The target is a DUF1828 domain-containing protein from Colwelliaceae.

Target sequence: MVTWPALIKHDGEDELIYIESQTQWQNDEEMLLYIFTERDVLIDASGKVFSLSVLQQNINAEQHLAIASVDNILELVRAHAAISQQCCIEKIFCQTTAQAIELVKELAD

Starting nanobody (VHH), numbered sequentially along the chain: QLQLQESGPGLVKPSETLSLTCTVSGGSVSSSGSYWGWIRQPPGKGLEWIGHIDYGGTPDYNPSLENRVTISVDTSKNQFSLKLSSVTAADTAVYYCARRRVYSGRHRGGPVRGQGTLVTVSS

Computed backbone of the complex, before any changes:
């Protein structure tokens, strides 16, 4: 099952989308209305990578595609931060996958 | 401007078939790249995807409902429809029709849905 919070990564997009909870996911009209490709993923707080299209049909899916390291997630966070030309993106560091995911929430501010 | 409007009975008896129609205006059900779908929200619960049918007539249904669901298109009336058979009280919900599309960026215009229609399953 997904461990919250999580990030959504669409194939070909540097923008990451932060989702705080399963309730937020279940009430998000856009999550139900868009069609996702097989390369669109959700990365959960434990680093598990899930197919977004599978989760759209069953939020309780247990099968994940991969496990992302903190460094893998930070690379995505740095690419996301670069969209808004954030300064000092090379100095974005943290020790856990959950902390890396929380950085996306803080950058939206 | 694309607009969608649900129509159909608001009350359905248990074991019968729920039947809804969505009328499309400001666009065509035959438009390539469009997927015509249905979602619902039971009282006090989250949104649930029911299924869609694409421009070419290929349906894709939520596996939990697929044995009871039929979605079809009537191009002559510019409409698409939902039939959900063997309904129970668990099927009481607000039903929405929608135009879905593949995500292709934040600025491409989002999906479109109707205002929704409450369908109550009750004796």
């Amino acid at each position: 099952m997904v461990t919250w919070p999580a990030l959504i990564k669409h194939d070909g997009e540097d923008e990451l989308i932060y989702i705080e909870s399963q309730t937020q996911w279940q009430n998000d009209e856009e999550m139900l209305l868009y069609i996702f490709t097989e390369r669109d993923v959700l990365i959960d707080a434990s680093g598990k990578v899930f197919s977004l299209s599978v989760l759209q049909q069953n939020i309780n899916a247990e099968q994940h595609l991969a496990i992302a390291s903190v460094d893998n997630i930070l690379e995505l966070v740095r690419a996301h931060a670069a969209i808004s030309q954030q300064c000092c993106i090379e100095k974005i560091f943290c020790q856990t996958t959950a902390q890396a995911i929380e950085l996306v929430k803080e950058l939206a501010d | 401007q694309l607009q969608l409007q649900e129509s159909g009975p608001g009350l359905v008896k248990p074991s019968e078939t729920l039947s809804l129609t969505c009328t499309v205006s400001g666009g065509s059900v035959s438009s390539s790249g469009s997927y015509w779908g249905w979602i619902r929200q039971p009282p006090g619960k989250g949104l649930e995807w029911i299924g869609h049918i694409d421009y070419g007539g290929t349906p894709d249904y939520n596996p939990s409902l697929e044995n009871r669901v039929t979605i079809s298109v009537d191009t002559s009336k510019n409409q698409f429809s939902l039939k959900l058979s063997s309904v129970t009280a668990a099927d009481t919900a607000v039903y929405y029709c929608a135009r879905r599309r593949v995500y292709s960026g934040r600025h491409r215009g989002g999906p479109v849905r109707g205002q929704g229609t409450l369908v109550t399953v009750s004796s």

All structures and binding changes described here are computed predictions, not laboratory measurements.

The first variant pairs R101->S and G109->R in the binder's CDR3 and is expected to leave the complex about as strong as before. In the starting design, R101 forms a backbone-to-backbone hydrogen bond with target I35, and G109 only grazes target Y34. The variant has no reliable modelled pose, so its contacts cannot explain the result. The starting design remains the running best.

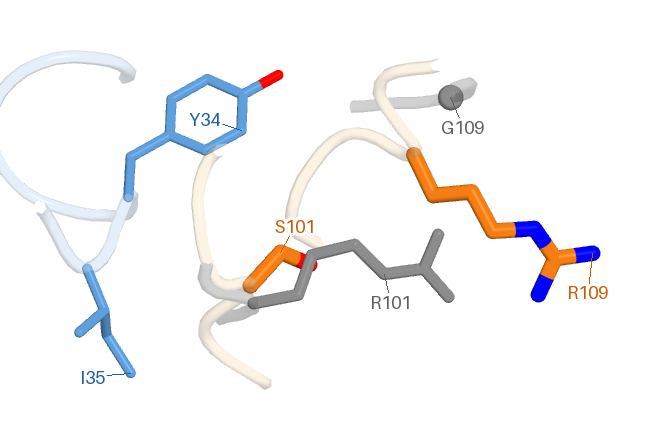
R101->S and G109->R near target Y34 and I35, with old side chains in gray, new ones in orange and target residues in blue. Only one of the repeated predictions is pictured each time, with dashes for its possible hydrogen bonds; only those that persist from model to model count as bonds in the text.

With Y103->N, also in CDR3, predicted affinity worsens. The tyrosine rests against target H10 and Y34, and its backbone hydrogen-bonds to that of target I35. The variant cannot be placed with confidence, but asparagine is plausibly too small and polar to replace the ring. The edit is dropped.

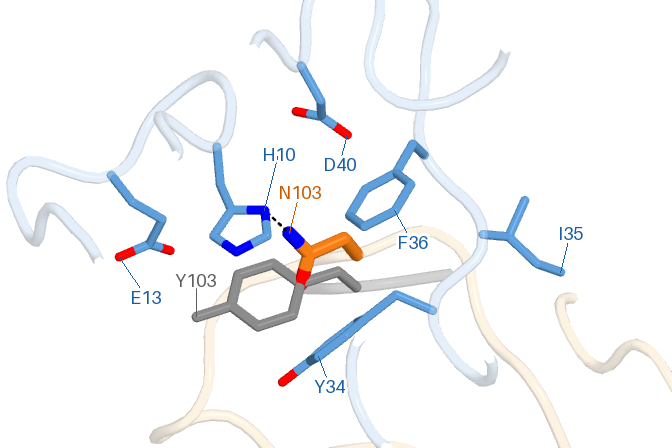
Y103->N with target H10, E13, Y34, I35 and F36.

If R100->M and Y103->L are applied together in CDR3, predicted binding goes down. The pair removes both the ring at 103 and an arginine that hydrogen-bonds to the backbone of target L32, L33 and Y34. No dependable pose emerges, and this variant alone cannot separate the two edits. It is set aside.

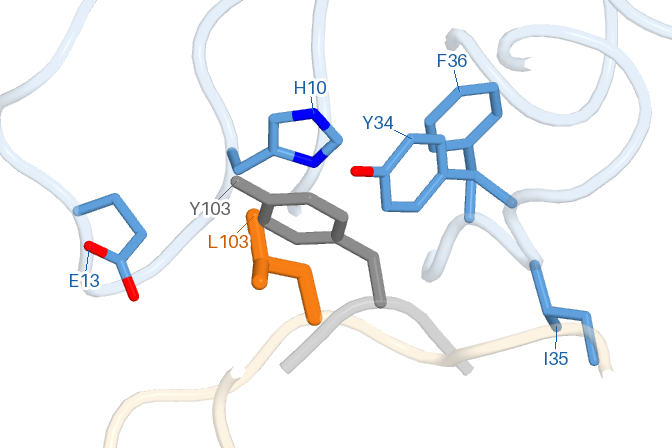
Y103->L with target H10, E13, Y34, I35 and F36.

R100->M alone is expected to strengthen the complex. Methionine gives up the arginine's hydrogen bonds but keeps its packing against target L33 and I35, nonpolar side chains that probably prefer an uncharged neighbor. Binder R101 gains a backbone hydrogen bond with target L33, while binder Y103 trades its bond to target I35 for contacts with target E13 and E15. This variant becomes the running best and points to Y103->L as the cause of the preceding loss.

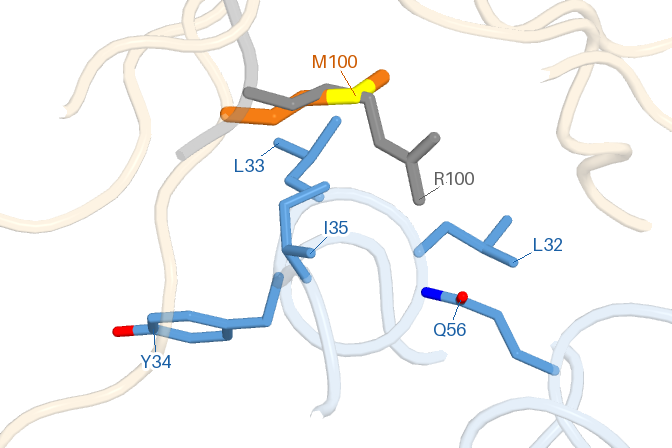
R100->M with target L32, L33, Y34, I35 and Q56.

With V102->P in CDR3, predicted affinity is roughly maintained. Proline lies against target I35 just as valine does, suggesting that either small nonpolar residue serves here. Binder R113 picks up packing against target E29 with no evident benefit, and the running best is unchanged.

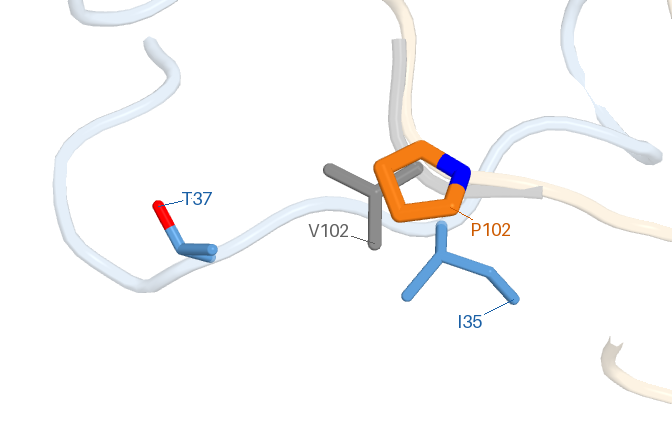
V102->P with target I35 and T37.

If V102->P is combined with P111->W, further along CDR3, predicted binding goes up. P102 again touches target I35. W111 keeps the old proline's contacts with target L33 and Y34 and extends along the target helix to E29 and E30, while binder framework residues I39 and W49 gain contact with target L32. Since V102->P alone makes little difference, the broad indole ring is the likely source of the gain, though the edits may cooperate. Both enter the running best.

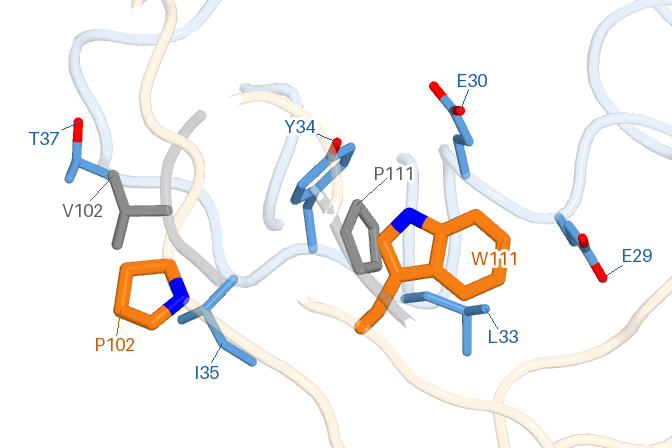
P111->W and V102->P with target E29, E30, L33, Y34 and I35.

R101->V is expected to strengthen the complex. Valine retains the arginine's backbone hydrogen bonds with target L33 and I35 and adds packing against target Y34. Its branched side chain favors an extended backbone, which may suit this strand-like pairing with the target. The edit is carried forward.

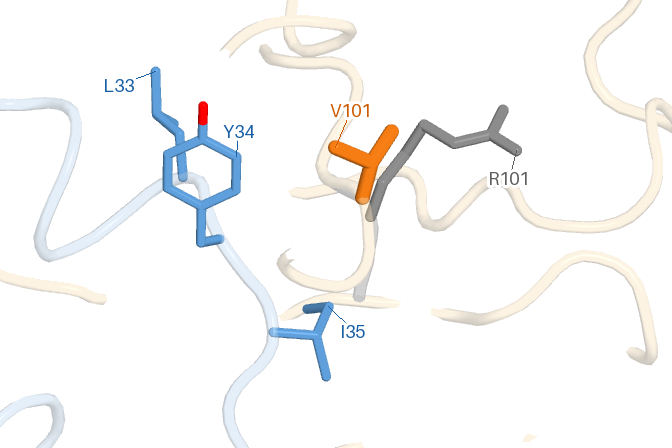
R101->V with target L33, Y34 and I35.

With Y35->D in the binder's CDR1, predicted affinity holds about level. Aspartate touches target I35, as tyrosine does, and that target residue gains contact with binder M100 while losing it with binder H52. The aromatic ring appears dispensable here, but the running best keeps Y35.

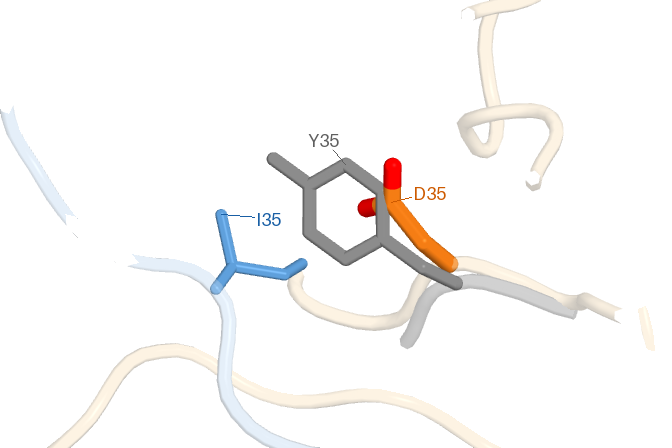
Binder Y35->D with target I35.

If Y103->F and W111->P are applied, predicted binding falls sharply. Phenylalanine preserves the tyrosine's packing against target H10, Y34 and F36 and its backbone bond with target I35. Proline, however, no longer reaches target E29 and E30, and binder I39 and W49 lose target L32. The contacts implicate the missing tryptophan, although a cost from removing the tyrosine hydroxyl cannot be excluded. Neither edit is kept.

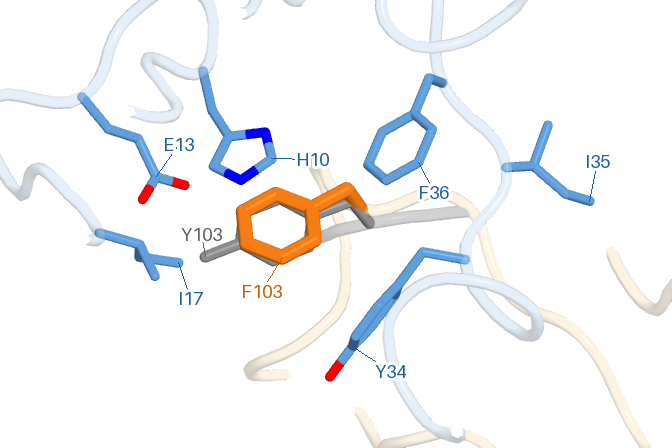
Y103->F with target H10, E13, I17, Y34, I35 and F36.

M100->Y is expected to weaken the complex greatly. In the running best, methionine sits against target L33, whereas the tyrosine variant yields no trustworthy pose. A bulky, rigid ring may not fit a space that accepts a slender, flexible chain. M100 stays.

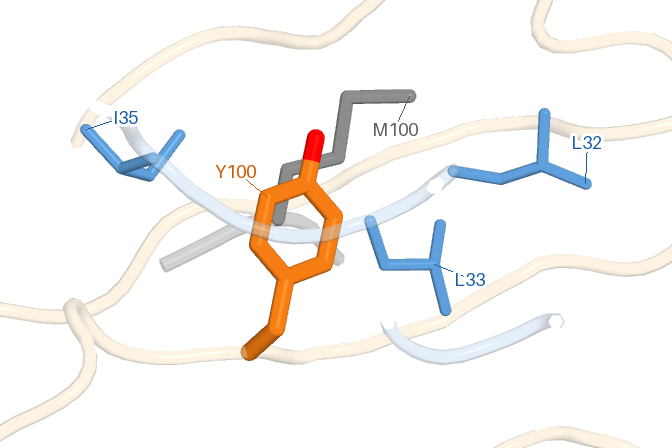
M100->Y with target L32, L33 and I35.

With Y103->S, predicted affinity worsens markedly. Serine keeps the backbone bond with target I35 and still touches target F36, but the packing against target H10 and Y34 disappears. Together with the asparagine and leucine variants, this suggests that the position needs a large aromatic face as well as its backbone bond. The edit is rejected.

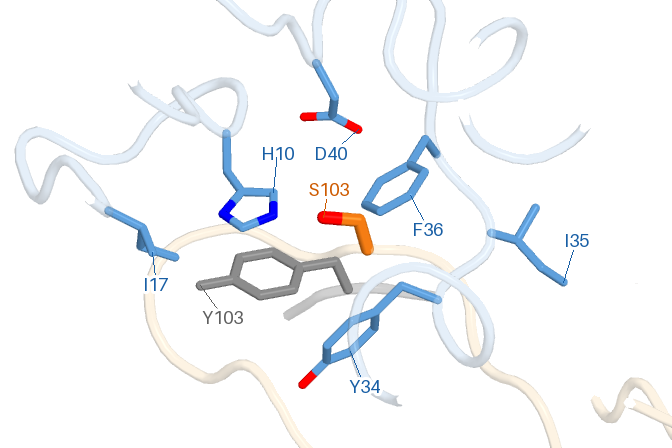
Y103->S with target H10, I17, Y34, I35 and F36.

If G109->M is applied in CDR3, predicted binding stays about flat. The glycine backbone hydrogen-bonds to target Y34; methionine loses that bond and only brushes target E30 and Y34. The position seems to lie at the edge of the interface, where neither interaction matters much. The running best retains glycine.

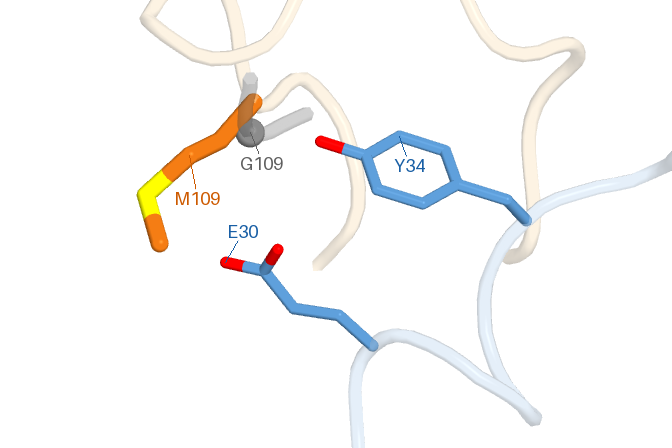
G109->M with target E30 and Y34.

The CDR3 pair V101->F and R108->M is expected to weaken the complex severely. Beforehand, V101 pairs with the backbone of target L33 and I35 and touches target Y34, while R108 lies against target I17 and forms a salt bridge with target E30. Phenylalanine might crowd the backbone pairing, and methionine cannot form a salt bridge. With the pose uncertain and neither edit tested alone, the cause is unresolved. Both are dropped.

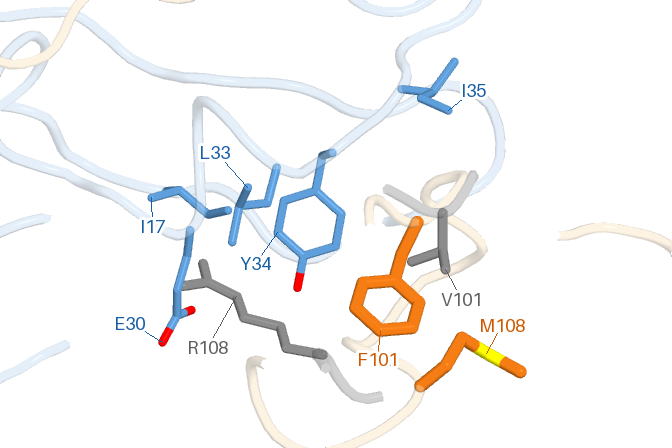
V101->F and R108->M with target I17, E30, L33, Y34 and I35.

With G109->D and W111->P, predicted affinity worsens greatly. D109 loses the glycine's hydrogen bond to target Y34 and makes no lasting contact, and its charge may be unwelcome near target E30. P111 again gives up target E29 and E30, and binder I39 loses target L32. The edits are not separated, but another large loss involving W111->P supports a role for the tryptophan. The running best stands.

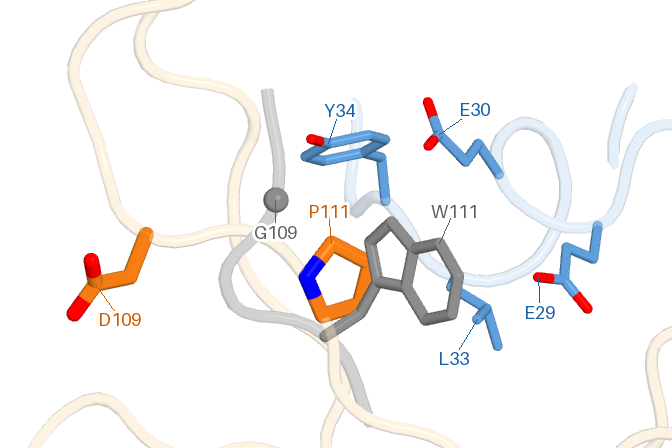
W111->P and G109->D with target E29, E30, L33 and Y34.

If H52->M and Y55->H are applied in CDR2, predicted binding goes up. Position 52 contacts target I35 before and after, and binder M100 now reaches that residue too. Position 55 has no persistent target contact in either form. Methionine may give the target isoleucine a more pliable, nonpolar partner than histidine does, but the gain can be assigned only to the pair. Both edits join the running best.

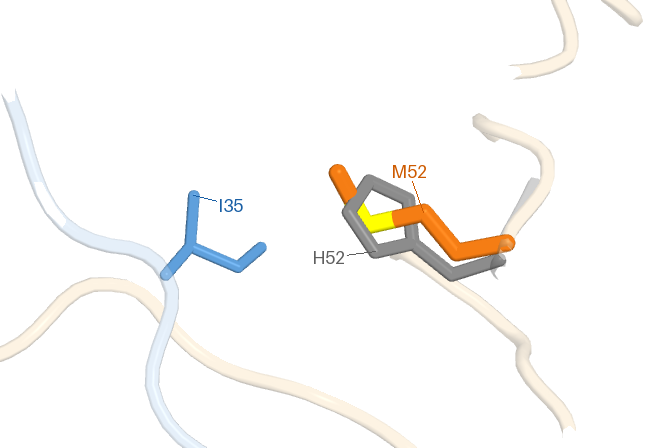
H52->M with target I35.

M100->K is expected to weaken the complex substantially. Lysine still lies against target L33 and I35 and adds a hydrogen bond to the backbone of target L32. The binder framework loosens, however: I39, W49 and N62 lose packing with target L33, Q56 and Q57, respectively. The new bond probably cannot repay the cost of placing a charge among nonpolar side chains. The edit is not kept.

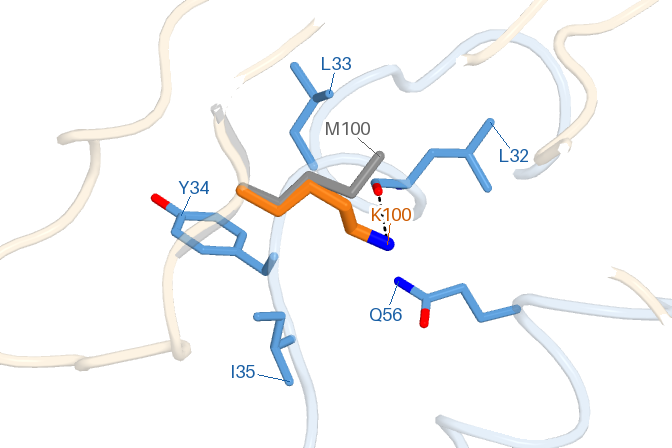
M100->K with target L32, L33, Y34, I35 and Q56.

With M100->R, which restores the starting residue, predicted affinity worsens sharply. Arginine keeps the contacts with target L33 and I35 and hydrogen-bonds to the backbone of target L32 and Y34. Yet binder I39 loses target L33, and binder W49 loses target L32 and Q56. As with lysine, the added hydrogen bonds appear to be worth less than an uncharged side chain and intact packing around it. M100 is retained.

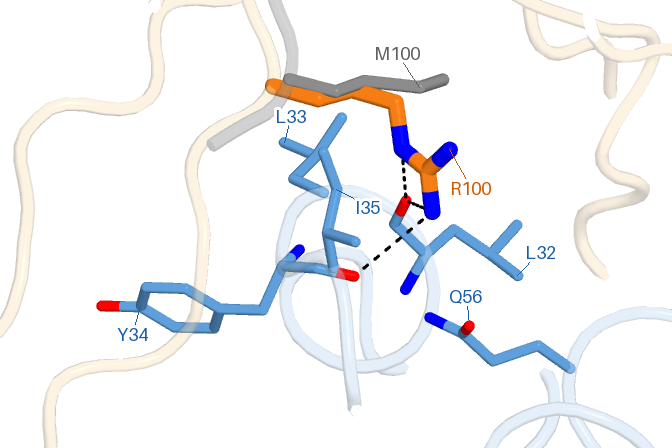
M100->R with target L32, L33, Y34, I35 and Q56.

If M52->H and W111->P are applied, predicted binding goes down. Histidine still touches target I35, while proline keeps target L33 and Y34 but loses E29 and E30. Binder G109 also loses its bond to target Y34. Binder R106 gains a salt bridge with target E13 and contact with target Y34, which may explain why the drop is milder than in the other W111->P variants. Each edit's share is unknown, and neither is kept.

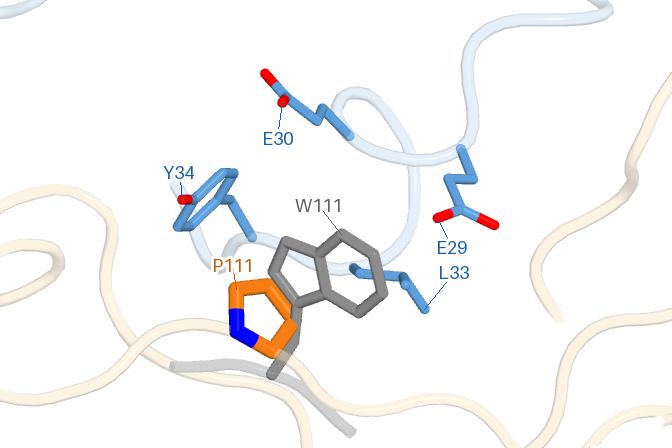
W111->P with target E29, E30, L33 and Y34.

The overall best design carries H52->M, Y55->H, R100->M, R101->V, V102->P and P111->W. It is predicted to bind far better than the starting design, and its interface is modelled with confidence.

Final sequence: QLQLQESGPGLVKPSETLSLTCTVSGGSVSSSGSYWGWIRQPPGKGLEWIGMIDHGGTPDYNPSLENRVTISVDTSKNQFSLKLSSVTAADTAVYYCARMVPYSGRHRGGWVRGQGTLVTVSS

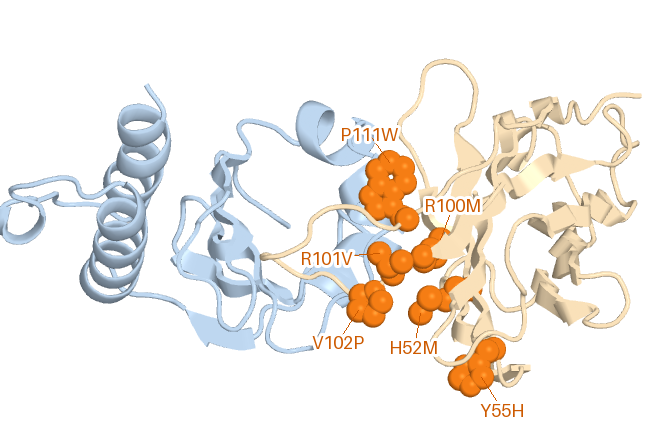
The whole final complex, with the target in pale blue, the binder in pale orange and side chains that differ from the start as orange spheres.

The predictions favor a binder that pairs its CDR3 backbone with target L33 and I35 and covers the target stretch from L32 to F36 with nonpolar and aromatic side chains. Binder position 100 does best with flexible, uncharged methionine, and position 101 with compact valine against target Y34. Position 103 appears to need an aromatic ring across target H10, Y34 and F36. At 111, tryptophan extends the interface to target E29 and E30, although all the evidence for it comes from paired edits. Methionine at 52, beside target I35, is favored in combination with H55. Binder framework residues I39, L47, W49, N62, P63 and R113 complete the modelled interface but are untested.

The predictions tolerate aspartate at binder position 35, valine or proline at 102, and methionine at 109. They disfavor a positive charge or tyrosine at 100, non-aromatic residues at 103, the combination of F101 and M108, and every tested variant that returns W111 to proline. On this surface, they generally favor well-fitted packing over extra hydrogen bonds that bring a charge into the nonpolar center.